# A minibinder against the truncated hemoglobin YjbI

The target is YjbI, a group 2 truncated hemoglobin from Bacillus subtilis, and the binder is a 94-residue miniprotein.

Target sequence: MGQSFNAPYEAIGEELLSQLVDTFYERVASHPLLKPIFPSDLTETARKQKQFLTQYLGGPPLYTEEHGHPMLRARHLPFPITNERADAWLSCMKDAMDHVGLEGEIREFLFGRLELTARHMVNQTEAEDRSS

Starting binder: MPKSEEIFRFRYKKKDLEKLVETNPVFKEIFSNRKELKSVLNLFEPDVEVTVTAYVEDGWVGKKLTYKGHNFILPGDVLLSDELLEKLRELARQ

Folding the sequences together gives this model.
């Protein structure tokens, strides 16, 4: 019996991913390192993040269809991405994963990949600062 | 507002892509987050082909992988020098 490929998006599903993102931004809204660097109203931020994470995990191209291909660069953020802010961001995500019950291989993949993305953005910020 | 242009789309065996990111100057830059690339490639069977697509906007290059109809955006755009951008365009003409 052959098996078809299932993307991580299919393992998490739209409903759990939506709950994860909403729970994540509840934590961001009260985190002292993150609250000052995010908009006071996180509704549109959360909506875009749900679309982005859908494509990040191999799901439908919702982000690309509305916004074009994401050209994510650290320098487009209003604040430098530091290790402390990356750690805070990842901690909020981990707490959200605990809260919604995301576990197992999909959790390991998603969190591990988000950490690699966050550290890469820290490194891009530091490289841009030094090349002035 | 400028939009990204798709300038490169090719299928590679996983092992060939992994070698290119270590040996080819353009691929070294585009896939500088090598651990992220490996984490996505590890989702796929060992001896398969994946499609690499690259997009450019004002010298900044973004990319995605496609496998069995699933698109995986890999963030972390890079600014390519004019020389490397021209090499990417040359690869795209093959």
């Amino acid at each position: 019996m052959g098996q078809s490929f299932n993307a991580p998006y299919e393992a998490i599903g739209e409903e759990l991913l939506s709950q994860l993102v909403d729970t994540f931004y509840e934590r961001v809204a009260s985190h002292p390192l993150l609250k000052p660097i995010f908009p006071s109203d996180l509704t549109e931020t959360a909506r875009k993040q749900k679309q982005f994470l859908t494509q990040y995990l191999g799901g439908p191209p919702l982000y690309t269809e509305e916004h074009g291909h994401p050209m994510l660069r650290a320098r487009h953020l209003p604040f430098p991405i530091t290790n402390e802010r990356a750690d805070a961001w990842l901690s909020c995500m981990k707490d959200a994963m605990d809260h919604v019950g995301l576990e197992g291989e999909i959790r390991e993949f998603l969190f591990g990949r988000l950490e690699l993305t966050a550290r890469h953005m820290v490194n891009q910020t530091e490289a841009e600062d030094r090349s002035s | 507002m400028p939009k990204s242009e798709e300038i490169f789309r090719f299928r590679y065996k996983k092992k060939d892509l992994e070698k290119l990111v270590e040996t080819n100057p353009v691929f070294k830059e585009i896939f500088s987050n090598r651990k992220e690339l490996k984490s996505v490639l590890n989702l796929f069977e060992p001896d398969v082909e994946v499609t690499v697509t690259a997009y450019v906007e004002d010298g900044w290059v973004g990319k995605k992988l496609t496998y069995k109809g699933h698109n995986f955006i890999l963030p972390g755009d890079v600014l390519l020098s004019d020389e490397l951008l021209e090499k990417l365009r040359e690869l795209a003409r093959q």

The site on the target takes in the N-terminal segment around F5, the helices and loops from F52 to L77, and a helical face from F109 to H120. The binder meets it with helix 3, strands 2 to 4 and nearby loops. Every structure and outcome here comes from computation, and none from experiment. Each mutant is compared with its parent, the best design up to that point.

## The loop facing target H120

The first mutant is N33L, and computed binding goes up. In a binder loop, N33 lies against target H120 and hydrogen-bonds to the backbone of target L116. Leucine keeps only the histidine contact, and binder E36 loses its salt bridge to target R113, while binder W60 gains target L77. A nonpolar side chain may suit the histidine ring, though the shifts elsewhere could also contribute. N33L is carried forward.

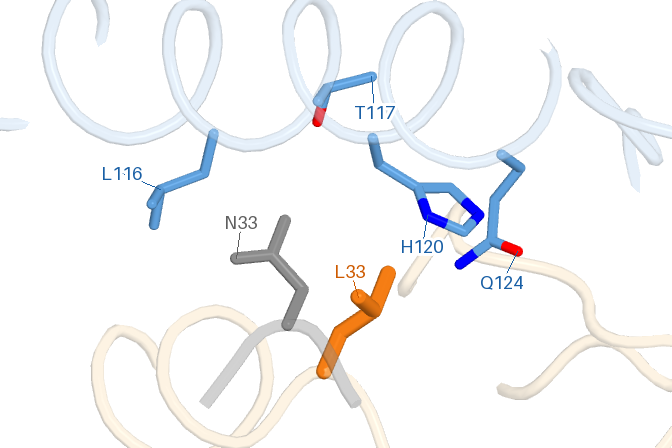
N33L, with the old side chain in gray, the new one in orange, and target L116, T117, H120 and Q124 in blue. These views use one predicted model apiece and draw its polar contacts as dashes; the text goes by what most predictions agree on, which may be fewer bonds.

## Strand 3 and the helix around target R73

W60I/Y67F/L74Y scores far below the parent. On the parent's strand 3, W60 rests against target R73, A74 and L77 and Y67 against target F5, while the backbone of binder loop residue L74 hydrogen-bonds to target H69. The mutant cannot be placed reliably on the target, so its contacts are unknown and no single change can be blamed.

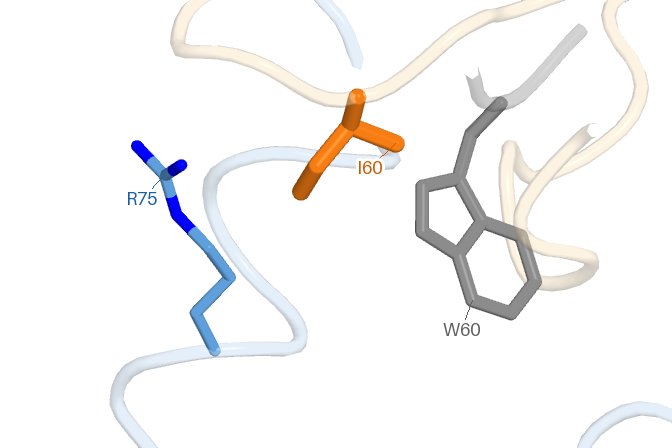
W60I near target R75, with the old binder laid onto the new pose.

W60L on its own is strongly disfavored by the calculation. Leucine reaches target M71 and R73 but gives up A74 and L77, and the salt bridge from binder E57 to target R75 disappears. The broad indole probably covers a stretch of this helix that a smaller aliphatic side chain cannot span. W60 stays.

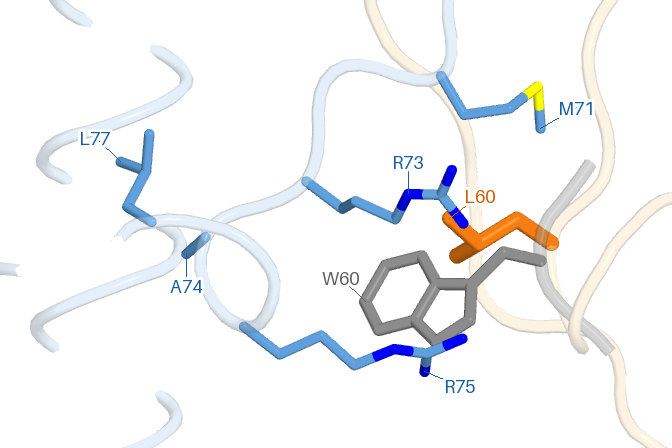
W60L with target M71, R73, A74, R75 and L77.

## Helix 3, strand 2 and the binder's N-terminus

With S39D, computed binding is essentially unchanged. Serine on helix 3 lies against target R113, so an acid here might be expected to form a salt bridge. Instead, the aspartate loses that contact and only grazes target F109. The parent is kept.

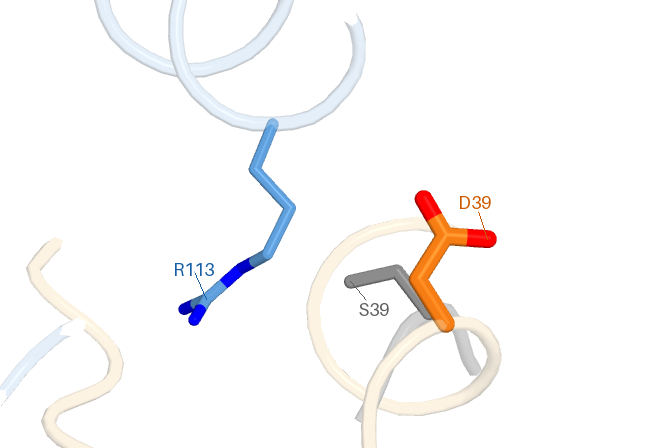
S39D with target R113.

Y55T, on strand 2, scores level with the parent. Threonine keeps the tyrosine's contact with target H69 and adds M71, while binder I73 loses a backbone hydrogen bond to target Q55. The aromatic ring appears dispensable, but the change is not adopted.

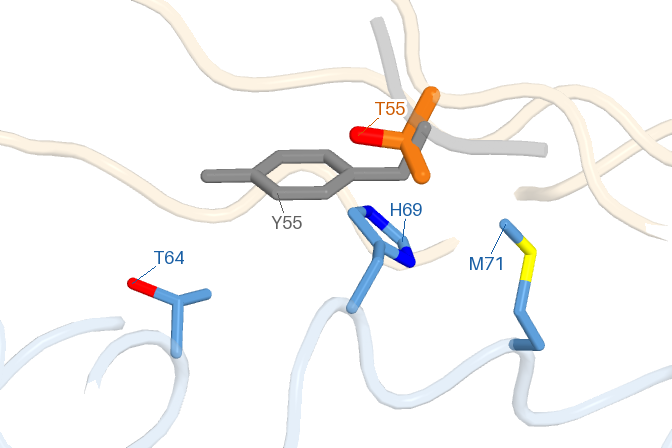
Y55T beside target T64, H69 and M71.

K3T is probably disfavored by the calculation. The lysine, in the binder's N-terminal loop, has no steady partner, and threonine merely brushes target R75. Farther away, the backbone bond between binder I73 and target Q55 is lost, but Y55T loses it without penalty, so the contacts offer no clear explanation. K3 remains.

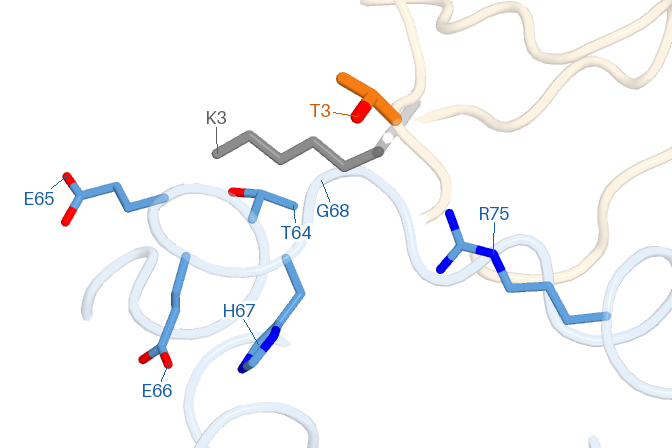
K3T with target T64, E65, E66, H67, G68 and R75.

## The center of the site and its flanks

Computed binding goes up with T66S/N71S/P75A. Binder position 66, on strand 3, makes no steady contact before or after. On strand 4, N71 lies against target Q55 and P61, whereas serine hydrogen-bonds to Q55. In the following loop, P75 sits among target F52, Y56, L72 and T117, and alanine retains only T117. Binder E36 also recovers its salt bridge to target R113. The new hydrogen bond or a less constrained loop might help, but this mutant cannot separate the effects. All three changes enter the parent.

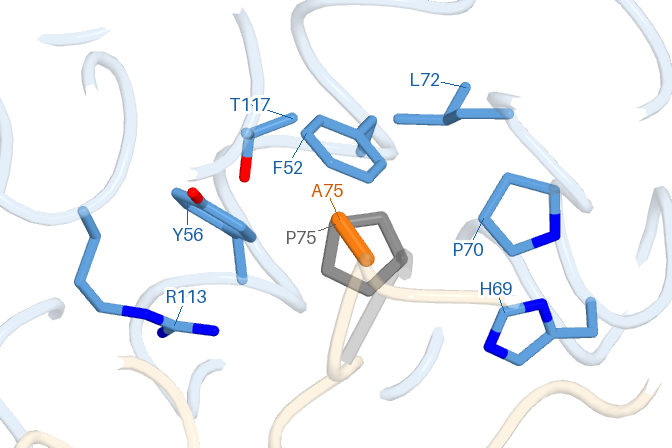
P75A among target F52, Y56, H69, P70, L72, R113 and T117.

K35E reverses a charge on helix 3 and leaves computed binding about where it was. Both side chains lean on target L116, presumably through their methylene groups, which would make the charge at the tip unimportant. The lysine is retained.

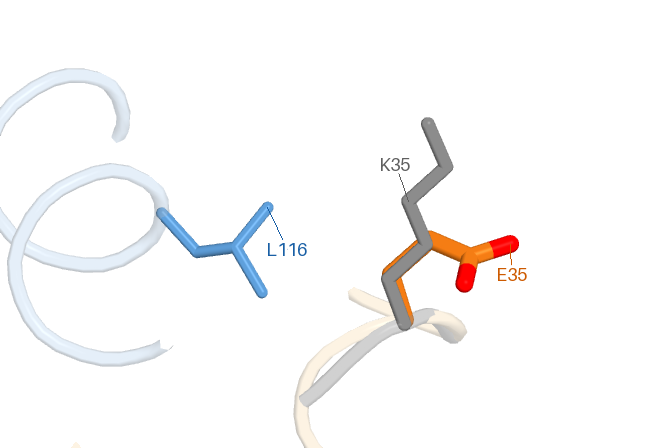
K35E beside target L116.

K64V, on strand 3, scores slightly above the parent. Lysine only skims target Q55 and T64, and valine does the same while also brushing H69. Binder S71 now sits more snugly against target Q55. Removing a long, positively charged side chain may let its neighbors settle, although such faint contacts say little. K64V is carried forward.

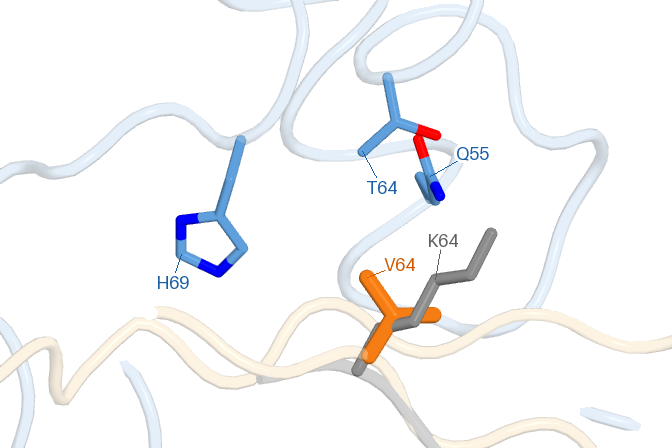
K64V with target Q55, T64 and H69.

The reversion S71N makes no appreciable difference to computed binding. Serine hydrogen-bonds to target Q55 and pairs its backbone with target G58, while asparagine has only glancing contact with those residues, G59 and P61. This suggests that the serine's hydrogen bond does not by itself account for the earlier triple mutant's gain. The parent keeps S71.

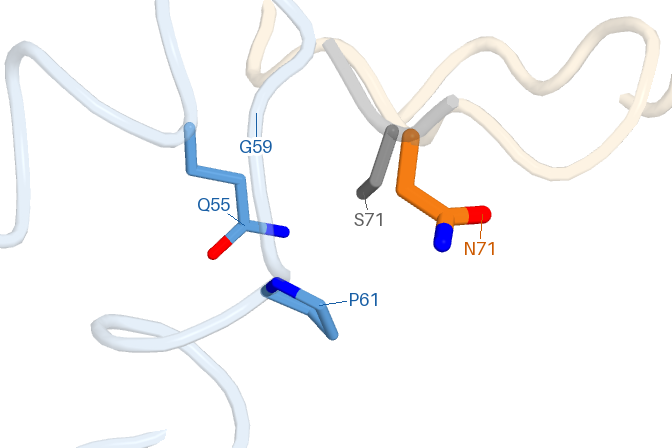
S71N with target Q55, G59 and P61.

For F44V/S71Y/I73Y, computed binding goes down sharply. In the loop after helix 3, F44 touches target F5, a contact that valine loses. On strand 4, Y71 keeps the backbone bond to target G58 but trades Q55 for P61. Binder I73 nestles among target F52, Q55, Y63, T64 and P70; tyrosine preserves its backbone bonds but exchanges Y63 and T64 for Y56 and H69. Either the lost aromatic contact or the added bulk on strand 4 could be responsible, and none of the changes is kept.

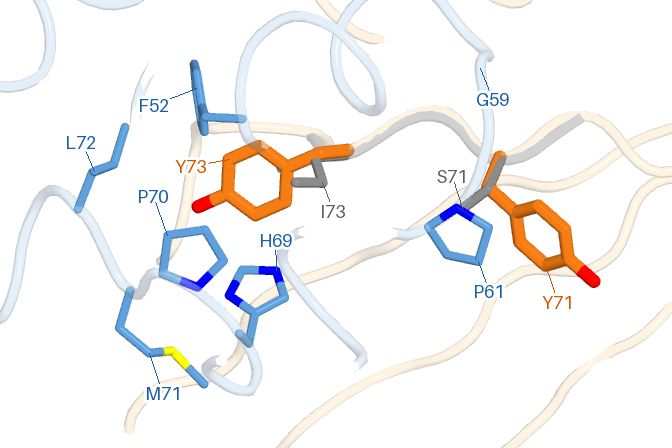
I73Y and S71Y with target F52, G59, P61, H69, P70, M71 and L72.

## The rim along strands 3 and 4 and their loops

V64S/K68E/G76S is neither favored nor disfavored by the calculation. Serine at binder position 64 drops the valine's faint contacts. In the binder's loops, E68 loses the lysine's hydrogen bond to the backbone of target Q3, while S76 meets target H120 more fully than glycine does. These effects may each be small or may cancel, and the parent stands.

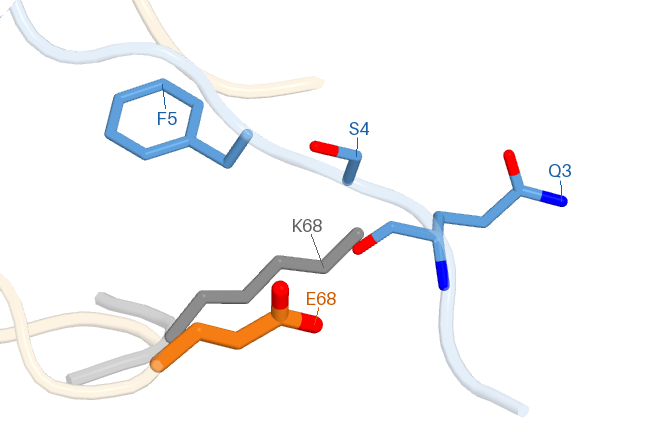
K68E near target Q3, S4 and F5.

V64D scores about the same as the parent. Like valine, aspartate only grazes target Q55 and T64. Since an acid serves equally well, and serine is tolerated in the preceding mutant, the small gain from K64V seems to owe more to losing lysine than to adding a hydrophobic group. V64 stays.

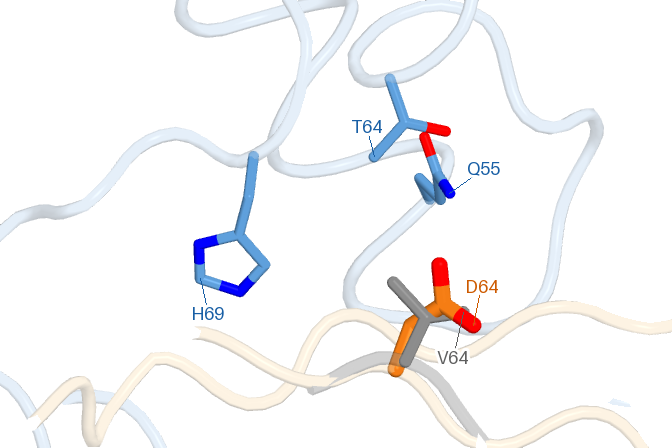
V64D with target Q55, T64 and H69.

Computed binding goes down slightly with V64S/S66T/S71T. Neither S64 nor T66 of the binder has a steady target partner. Threonine at 71 loses the serine's hydrogen bonds to target Q55 and G58, but so does asparagine, at no cost. Branching at 71 or the return of threonine at 66 might matter, though neither is tested alone. The changes are dropped.

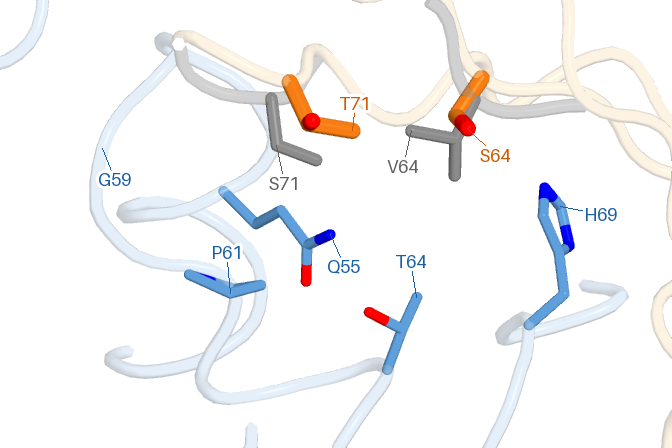
S71T and V64S with target Q55, G59, P61, T64 and H69.

V78L leaves computed binding essentially unchanged. In the loop beyond strand 4, either side chain makes only marginal contact with target H120, so the extra carbon apparently finds little to bury against. Valine is retained.

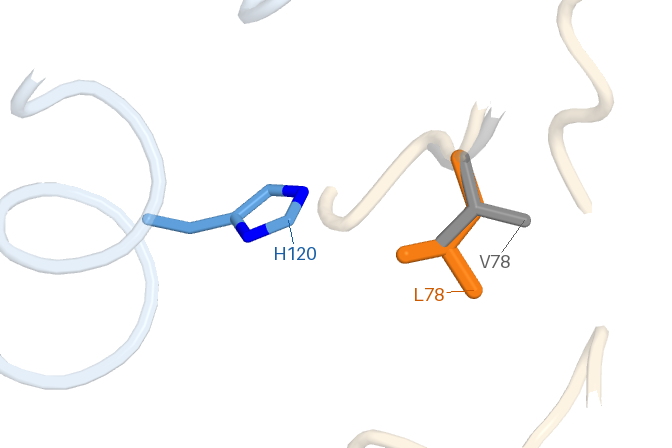
V78L beside target H120.

## What the target wants from a binder

The best design overall carries N33L/K64V/T66S/N71S/P75A. It scores far above the starting binder, and its interface is predicted with confidence.

Final binder: MPKSEEIFRFRYKKKDLEKLVETNPVFKEIFSLRKELKSVLNLFEPDVEVTVTAYVEDGWVGKVLSYKGHSFILAGDVLLSDELLEKLRELARQ

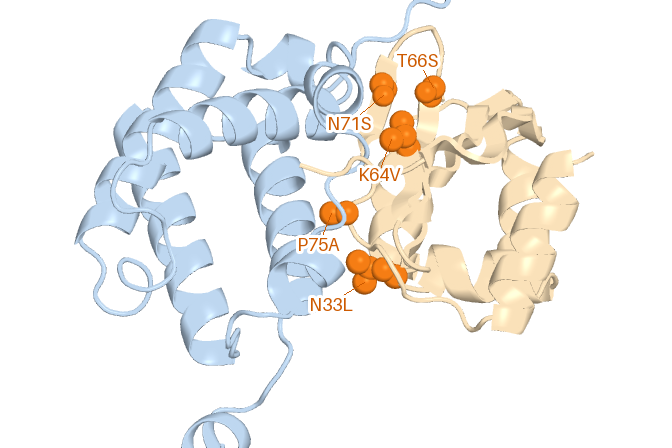
The whole final complex, with the target in pale blue, the binder in pale orange and the side chains that differ from the start as orange spheres.

In the model, strand 4 runs through the middle of the interface, with backbone hydrogen bonds from binder S71 to target G58 and from binder I73 to target Q55 and R113. Binder L43, F44, Y67, H70 and F72 gather around target F5 in a largely nonpolar, aromatic cluster. Binder E36 and E57 supply acids for target R113 and R75, although neither is varied here.

The predictions most clearly favor tryptophan at binder position 60, spanning target R73, A74 and L77, and leucine over asparagine at binder position 33, against target H120. They also favor binder S66, S71 and A75 as a set, with asparagine acceptable at 71, and mildly prefer something shorter than lysine at 64. Binder positions 35, 39, 55 and 78 tolerate the replacements tried, and none of the added acids improves computed binding.

The calculation argues against shrinking binder W60, against combining a smaller residue at 44 with tyrosines at 71 and 73, and probably against threonine at 3. It favors a binder that keeps its large aromatic contacts on the flanks and has modestly sized side chains at 71, 73 and 75, in the center of the site.